The target is fumarate hydratase, and the binder is a nanobody; the target sequence shown may be only one domain of the protein.

Target sequence: MSAPDPYEPMFSALCREVGYCLHAKGQKKVIEALPKGLDAAVRAVFAAEGVDEPNAPGDVKRAVRECLKANLPAA

Starting nanobody: QVQLQESGGGLVQAGGSLRLSCAASGTDLSFYAMGWYRQAPGKEREFVATISRRGTTDYADSVKGRFTISRDNAKNTVYLQMNSLKPEDTAVYYCAVGLGITLRDPSTVSYWGQGTQVTVSS

The two are predicted to dock like this:
């Protein structure tokens, strides 16, 4: 486990509010995807859960996207 | 469009058992938490049981040890096994589907079923 980082609140919210509780490997992949855009990060969330993002229901994709967007660390 | 259809309700004597099912169409339940609520006449809808996407369960105190929630993602269905039924379990039972770890708070429910009547005679 590394030192605390600015992304911990984002992953905590994703778990509590949306029900997508990522392990450390999945969190790392989401962080790595963020520079490629929010859509890439959303795909990384679903990939970490072992599901194909195109098959996720629209309301679920929207909820994940909005949770990430609202909890991004300041630029 | 998402639809949830409960089945398995009915009339049963106290001490008996029923198994409720809730099948979904228009969505894939594997992406959600699921639960059951119930509403007796003149009362507010109350939480009964919930199961997370990963299978972790939680129950209202009044049903612990008697009711078991389960899910079968391949059949797009959630179940409630109700044992040792009591007259106070009489209610319309509603399937609930939503986001979050738990559906204990009804504001987290995204979709409600149509309801199935359970009547427990003394």
């Amino acid at each position: 486990m590394s030192a605390p980082d600015p992304y911990e609140p984002m992953f905590s919210a994703l778990c509590r509010e949306v029900g997508y509780c990522l392990h450390a490997k999945g969190q790392k992949k989401v962080i790595e995807a963020l520079p490629k855009g929010l859509d890439a990060a959303v795909r990384a969330v679903f990939a970490a859960e072992g599901v194909d993002e195109p098959n996720a229901p629209g309301d679920v994709k929207r909820a994940v996207r909005e949770c990430l967007k609202a909890n991004l660390p300041a630029a | 469009q998402v639809q949830l259809q409960e089945s398995g309700g009915g009339l049963v004597q106290a001490g008996g058992s029923l198994r409720l099912s809730c099948a979904a169409s228009g969505t894939d339940l594997s992406f959600y938490a699921m639960g059951w609520y119930r509403q007796a006449p003149g009362k507010e809808r109350e939480f009964v049981a919930t199961i997370s996407r990963r299978g972790t369960t939680d129950y209202a105190d009044s049903v612990k040890g008697r009711f078991t929630i389960s899910r079968d993602n391949a059949k797009n269905t959630v179940y409630l096994q109700m044992n040792s039924l009591k007259p106070e379990d009489t209610a319309v039972y509603y399937c609930a589907v939503g986001l979050g770890i738990t559906l204990r708070d009804p504001s987290t429910v995204s979709y409600w079923g149509q309801g199935t009547q359970v009547t427990v005679s003394s």

Nothing described here was made or tested in a laboratory: the structures are models, and every effect on binding is a prediction.

## Trial 1: L99->K with G100->D

Q: Two neighbours in the binder's CDR3 change together. L99 packs against the target's V18 and V60, while G100 forms a backbone-to-backbone hydrogen bond with V18. What happens when lysine and aspartate take their places?

A: The double mutant ranks far worse, so the starting design remains the best design so far. The model finds no reliable placement for either new residue, leaving no contacts to compare. A likely factor is that both mutations bring charge to a spot where the leucine met two nonpolar valines, but the pair cannot show which one matters more.

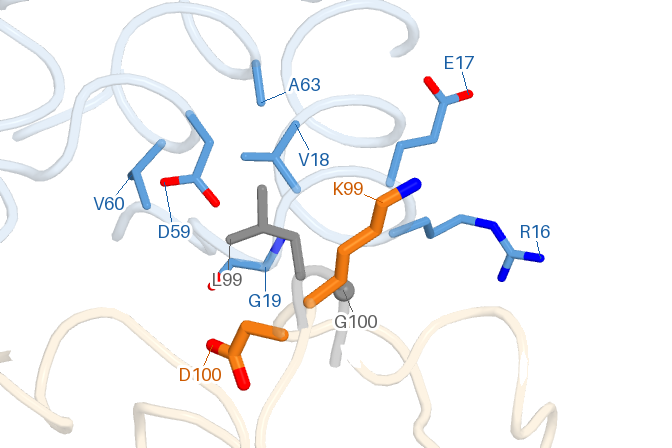
L99->K and G100->D on the binder, with the old side chains in gray, the new ones in orange and target residues including V18 and V60 in blue. The close-ups each come from a single predicted structure, whose polar contacts are dashed; some don't hold up in repeat predictions, and the text doesn't count them.

## Trial 2: R53->F

Q: R53 sits in CDR2. Its side chain hydrogen-bonds to the backbone of the target's G19, packs on Y20 and forms a salt bridge with E49. Phenylalanine can do neither of the polar jobs. How much does that cost?

A: Predicted binding is about the same, and the best design so far is unchanged. F53 still packs on Y20 and now also lies against E49 and V51. Perhaps the wider aromatic packing roughly offsets the lost charge pairing and hydrogen bond.

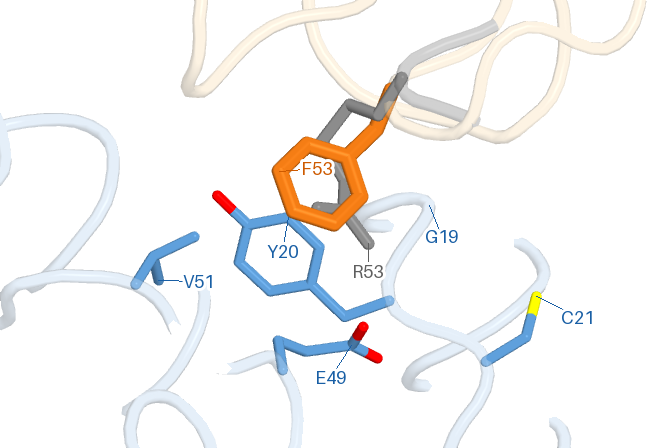
R53->F beside the target's G19, Y20, E49 and V51.

## Trial 3: R53->K

Q: The same arginine, with the same contacts to G19, Y20 and E49, now becomes lysine. The positive charge stays. Is that enough?

A: This variant is expected to be a weaker binder, and it is not carried forward. K53 hydrogen-bonds to the backbone of V18, but the packing on Y20 and the salt bridge with E49 are gone. Elsewhere, F31 loses its backbone hydrogen bond to Y20, and L99 loses its packing on V18 and V60. Lysine keeps arginine's charge but not its broad, flat end group, which may be why it cannot replace the original set of contacts.

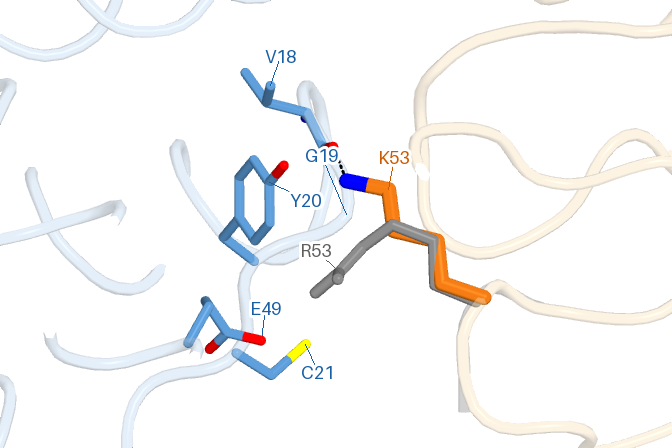
R53->K near the target's V18, G19, Y20 and E49.

## Trial 4: F31->L

Q: F31, in CDR1, packs on six target residues: F46, V51, N55, A56, P57 and V60. Its backbone also hydrogen-bonds to Y20. Leucine is nonpolar too, but smaller and without a ring. Does it fill the same place?

A: The mutation is predicted to impair binding severely, so F31 stays. No trustworthy position emerges for L31, and the lost contacts cannot be itemized. The likely reason is that leucine lacks the size and flat aromatic face to cover so many neighbours.

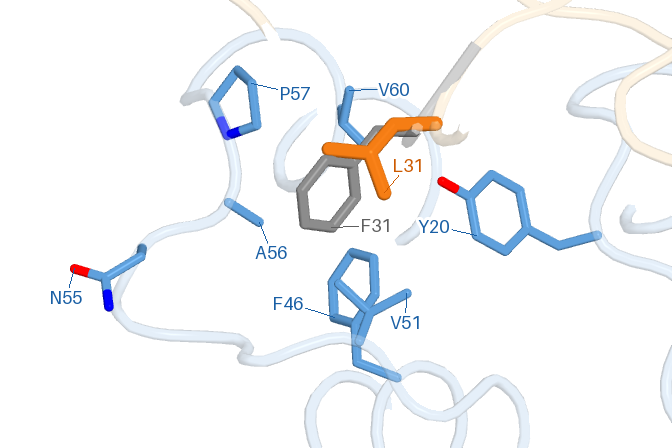
F31->L among the target's F46, V51, N55, A56, P57 and V60.

## Trial 5: R54->H

Q: Next to R53 in CDR2, R54 hydrogen-bonds through its side chain to the backbone of C21 and forms a salt bridge with E49. Histidine is shorter, with a polar ring. What does the exchange do?

A: The variant is predicted to bind more tightly and becomes the best design so far. H54 keeps the hydrogen bond to the C21 backbone, adds packing on C21, and meets E49 through a hydrogen bond. Nearby, I101 gains a backbone-to-backbone hydrogen bond with R16 but no longer packs on C21, and R53 loses its bond to the G19 backbone. A ring that can both pack and hydrogen-bond may suit this spot better than a long charged chain.

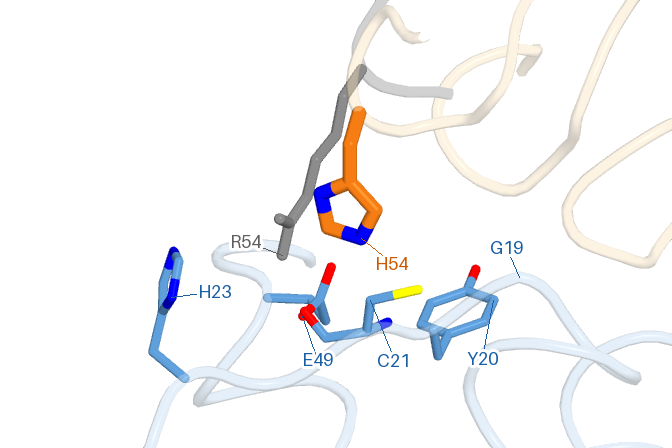
R54->H by the target's C21 and E49.

## Trial 6: F31->M

Q: With H54 in place, F31 still has its six packing partners and its backbone hydrogen bond to Y20. Methionine is long, flexible and nonpolar. Can it stand in for the ring?

A: It ranks far worse, and the best design so far keeps F31. M31 retains the backbone bond to Y20 and packs on V51, A56 and P57, but it no longer reaches F46, N55 or V60. H54 also loses its hydrogen bond to E49. As with leucine, the missing aromatic ring is the plausible cause.

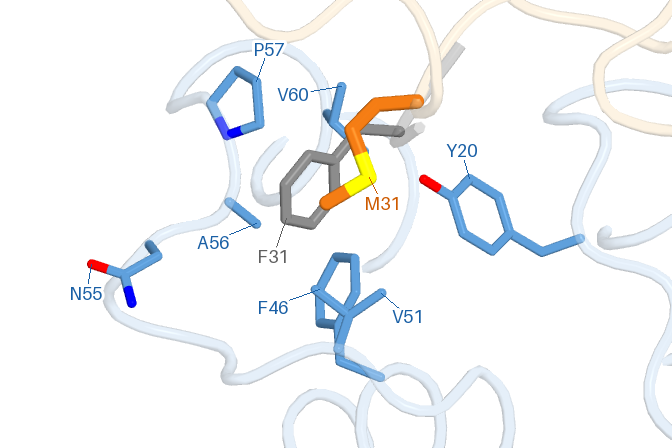
F31->M with the target's F46, V51, A56, P57 and V60.

## Trial 7: G100->L

Q: G100, in CDR3, now shares backbone-to-backbone hydrogen bonds with both E17 and V18 of the target. Glycine has no side chain. What if leucine adds one?

A: Predicted binding drops sharply, and the mutation is dropped. The model gives no dependable pose for L100. A side chain here probably crowds the close approach of the two backbones.

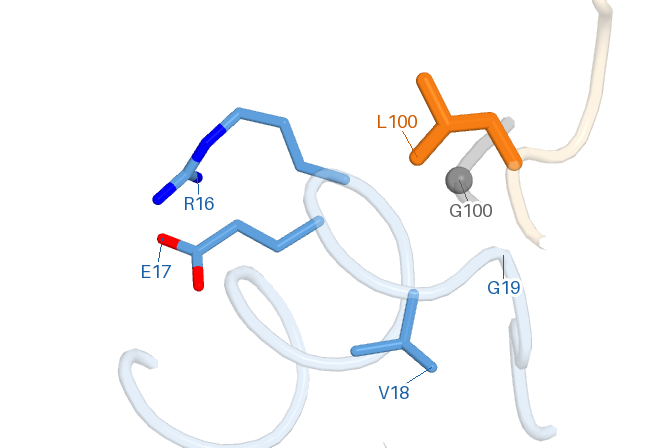
G100->L facing the target's E17 and V18.

## Trial 8: Y32->N

Q: In CDR1, Y32 packs on P57, D59 and V60 and hydrogen-bonds to D59. Asparagine is polar but much smaller. Is polarity what counts at this position?

A: Apparently not by itself: the variant is expected to be a far weaker binder, and Y32 is kept. N32 cannot be placed with any confidence. Asparagine could still hydrogen-bond, but it has no ring to cover P57 and V60, which may explain the drop.

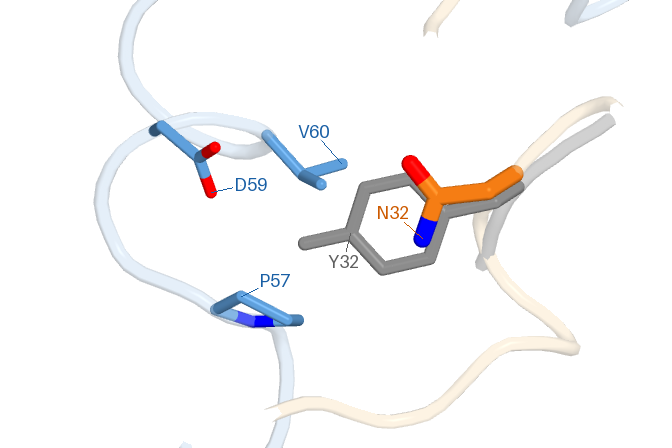
Y32->N near the target's P57, D59 and V60.

## Trial 9: R53->F

Q: This mutation appeared earlier, but the background now carries H54. Here R53 packs on Y20 and pairs with E49, without the hydrogen bond to G19 that it made in the starting design. Does phenylalanine fare any differently?

A: This time it is predicted to improve binding, and F53 joins the best design so far. It packs on Y20, E49 and V51, the same partners as before. One possible reading is that the arginine had less to give up in this background, so the added packing counted for more.

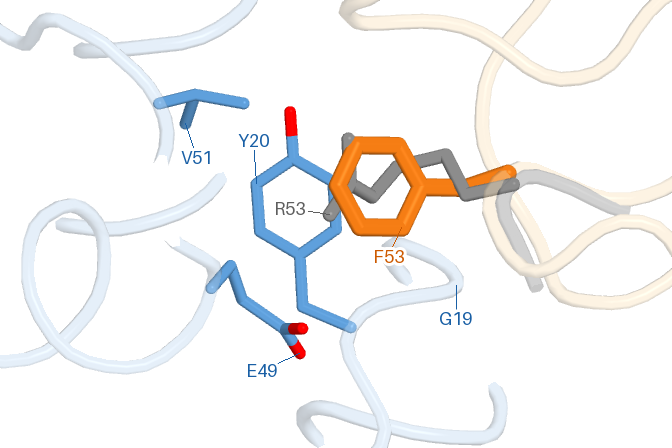
R53->F, in the design carrying H54, beside the target's Y20, E49 and V51.

## Trial 10: H54->R with T102->D

Q: One mutation restores arginine at position 54, where H54 packs on C21 and hydrogen-bonds to its backbone and to E49. The other puts aspartate at T102, a CDR3 residue with no steady contact to the target. Where does the pair land?

A: It ranks worse, and H54 and T102 both stay. R54 regains the salt bridge with E49 and holds the bond to the C21 backbone, but loses the packing on C21. D102 makes no steady contact either. Losing the ring may contribute, though the pair cannot separate that from any effect of the new negative charge at 102.

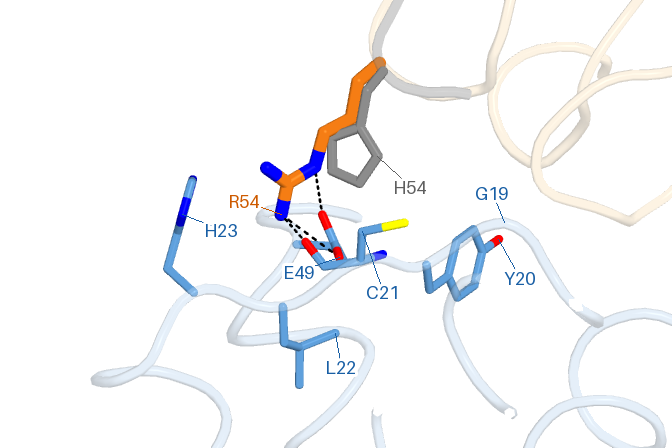
H54->R by the target's C21 and E49.

## Trial 11: D28->T

Q: D28, in CDR1, lies at the rim and only grazes P57. Threonine removes its negative charge. Does the target notice?

A: Hardly: the two designs rank about level, and D28 remains. T28 grazes P57 just as lightly, and a residue with so little contact plausibly has little influence.

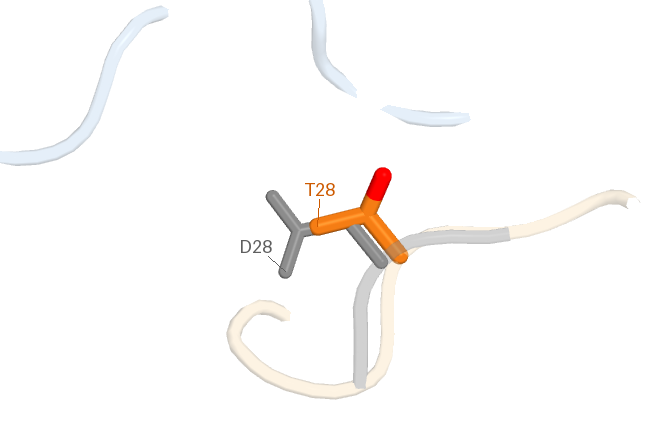
D28->T, with no target residue close enough to be drawn.

## Trial 12: D28->V with L99->W

Q: D28 meets little more than the edge of P57, while L99 packs on V18 and V60. Now the first becomes valine and the second a much larger tryptophan. Does more nonpolar surface help?

A: The pair is predicted to bind far more weakly and is not kept. Neither new residue settles into a credible position. Tryptophan may be too bulky for the space leucine fills, but with two mutations at once that remains a suspicion.

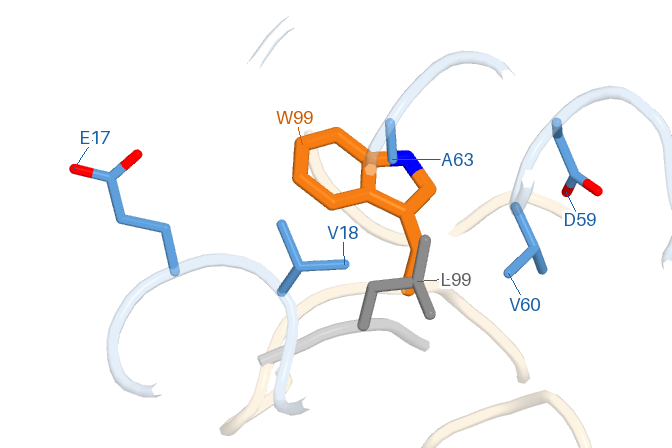
L99->W near the target's V18, D59, V60 and A63.

## Trial 13: H54->Y with T108->K

Q: H54 packs on C21 and hydrogen-bonds to the C21 backbone and to E49. T108, in CDR3, has no steady partner on the target. They become tyrosine and lysine. What follows?

A: The double mutant is expected to be a stronger binder and becomes the best design so far. Y54 keeps both hydrogen bonds and packs on Y20, C21 and E49. K108 comes only loosely near R16, another positive residue. Tyrosine's larger ring is the more visible gain, but the two contributions are not separated.

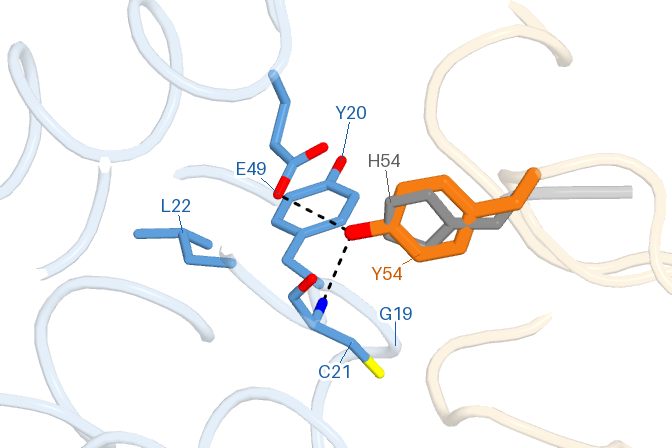
H54->Y with the target's Y20, C21 and E49.

## Trial 14: Y54->R

Q: With K108 retained, position 54 alone goes back to arginine. Y54 packs on Y20, C21 and E49 and hydrogen-bonds to E49 and the C21 backbone. Can a full charge pair make up for that?

A: No, the variant ranks worse, and Y54 stays. R54 forms a salt bridge with E49, but the packing and the bond to the C21 backbone disappear. Charge alone seems a poor exchange for a ring that also hydrogen-bonds.

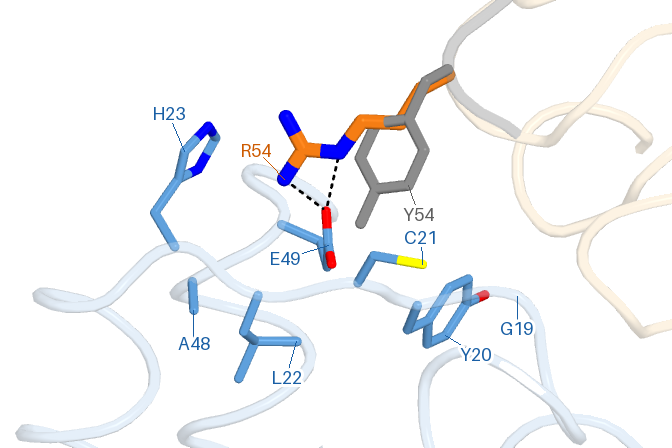
Y54->R around the target's Y20, C21 and E49.

## Trial 15: D28->I with G100->D

Q: D28 again makes only slight contact with P57, and G100 holds its backbone-to-backbone hydrogen bond with V18. Isoleucine and aspartate replace them. What does the pair do?

A: Predicted binding falls far below that of the best design so far, which stands. Neither replacement has a pose worth interpreting. Aspartate's side chain may crowd the backbone contact at 100, but the share due to I28 is unknown.

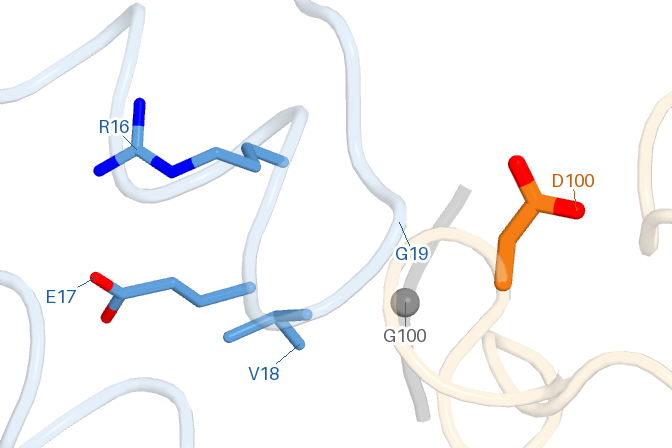
G100->D laid onto the earlier design's pose, near the target's E17 and V18.

## Trial 16: Y32->M

Q: Y32 packs on P57, D59 and V60 and hydrogen-bonds to D59. Methionine offers nonpolar bulk without the ring or the hydroxyl. Is bulk enough?

A: It is predicted to impair binding badly, so Y32 remains. The modelled position of M32 is too uncertain to read. Methionine can neither hydrogen-bond to D59 as tyrosine does nor present an aromatic face, and either lack could matter.

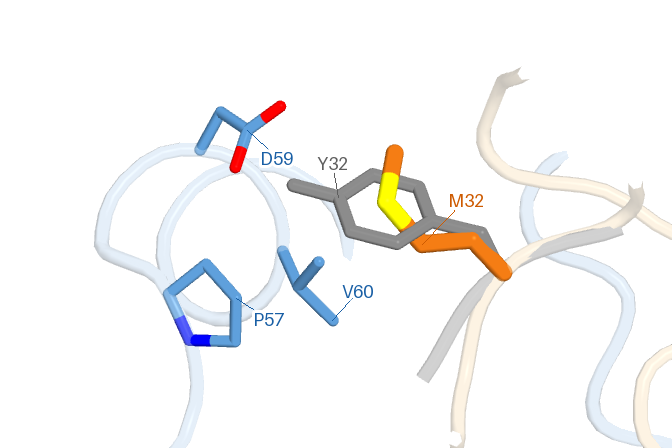
Y32->M laid onto the earlier design's pose, near the target's P57, D59 and V60.

## Trial 17: F53->V

Q: F53 packs on Y20, E49 and V51. Valine is also nonpolar, but much smaller. Does position 53 need only a greasy side chain?

A: The variant ranks far worse, and F53 is retained. V53 gains a backbone-to-backbone hydrogen bond with G19 and packs on G19 and Y20, but loses E49 and V51; F31 also lets go of F46. Valine is probably too small to span the same surface.

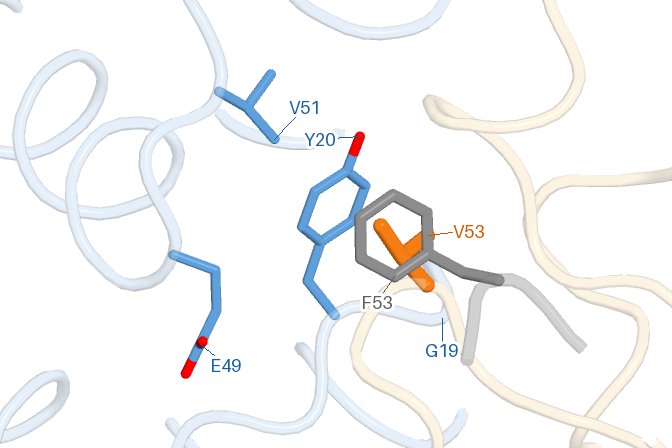
F53->V beside the target's G19, Y20, E49 and V51.

## The best design overall

The best design is the one from trial 13, carrying R53->F, R54->Y and T108->K. It is predicted to bind far more tightly than the starting nanobody.

Final nanobody: QVQLQESGGGLVQAGGSLRLSCAASGTDLSFYAMGWYRQAPGKEREFVATISFYGTTDYADSVKGRFTISRDNAKNTVYLQMNSLKPEDTAVYYCAVGLGITLRDPSKVSYWGQGTQVTVSS

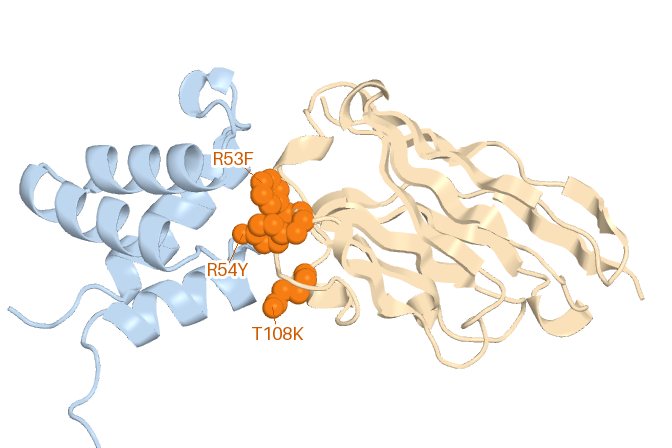
The whole modelled complex, with the target in pale blue, the binder in pale orange and the side chains that differ from the start as orange spheres.

## What this target wants from a binder

The predictions favor aromatic side chains across CDR1 and CDR2. At 31, phenylalanine fills a largely nonpolar patch from F46 to V60, and neither leucine nor methionine replaces it. At 32, tyrosine combines a ring with a hydrogen bond to D59; asparagine and methionine each fall far short.

At 53, phenylalanine is favored, though its advantage over arginine appeared only once histidine was at 54; lysine and valine did worse than the residues they replaced. At 54, a ring that also hydrogen-bonds to E49 and the C21 backbone looks best. Tyrosine is the leading choice, although it arrived together with K108, whose own effect is unresolved.

In CDR3, the safest course is to keep G100 bare: leucine alone was very damaging there, and aspartate failed in both pairs that contained it. L99 suits V18 and V60, while lysine and tryptophan did badly only in company with other mutations, so the warning against them is softer. I101 and Y111 also touch the target but were never varied. Position 28 tolerates threonine and seems to offer little to gain.

What to avoid, then, is trading rings for small or flexible side chains, relying on charge alone to hold E49, and adding a side chain at 100.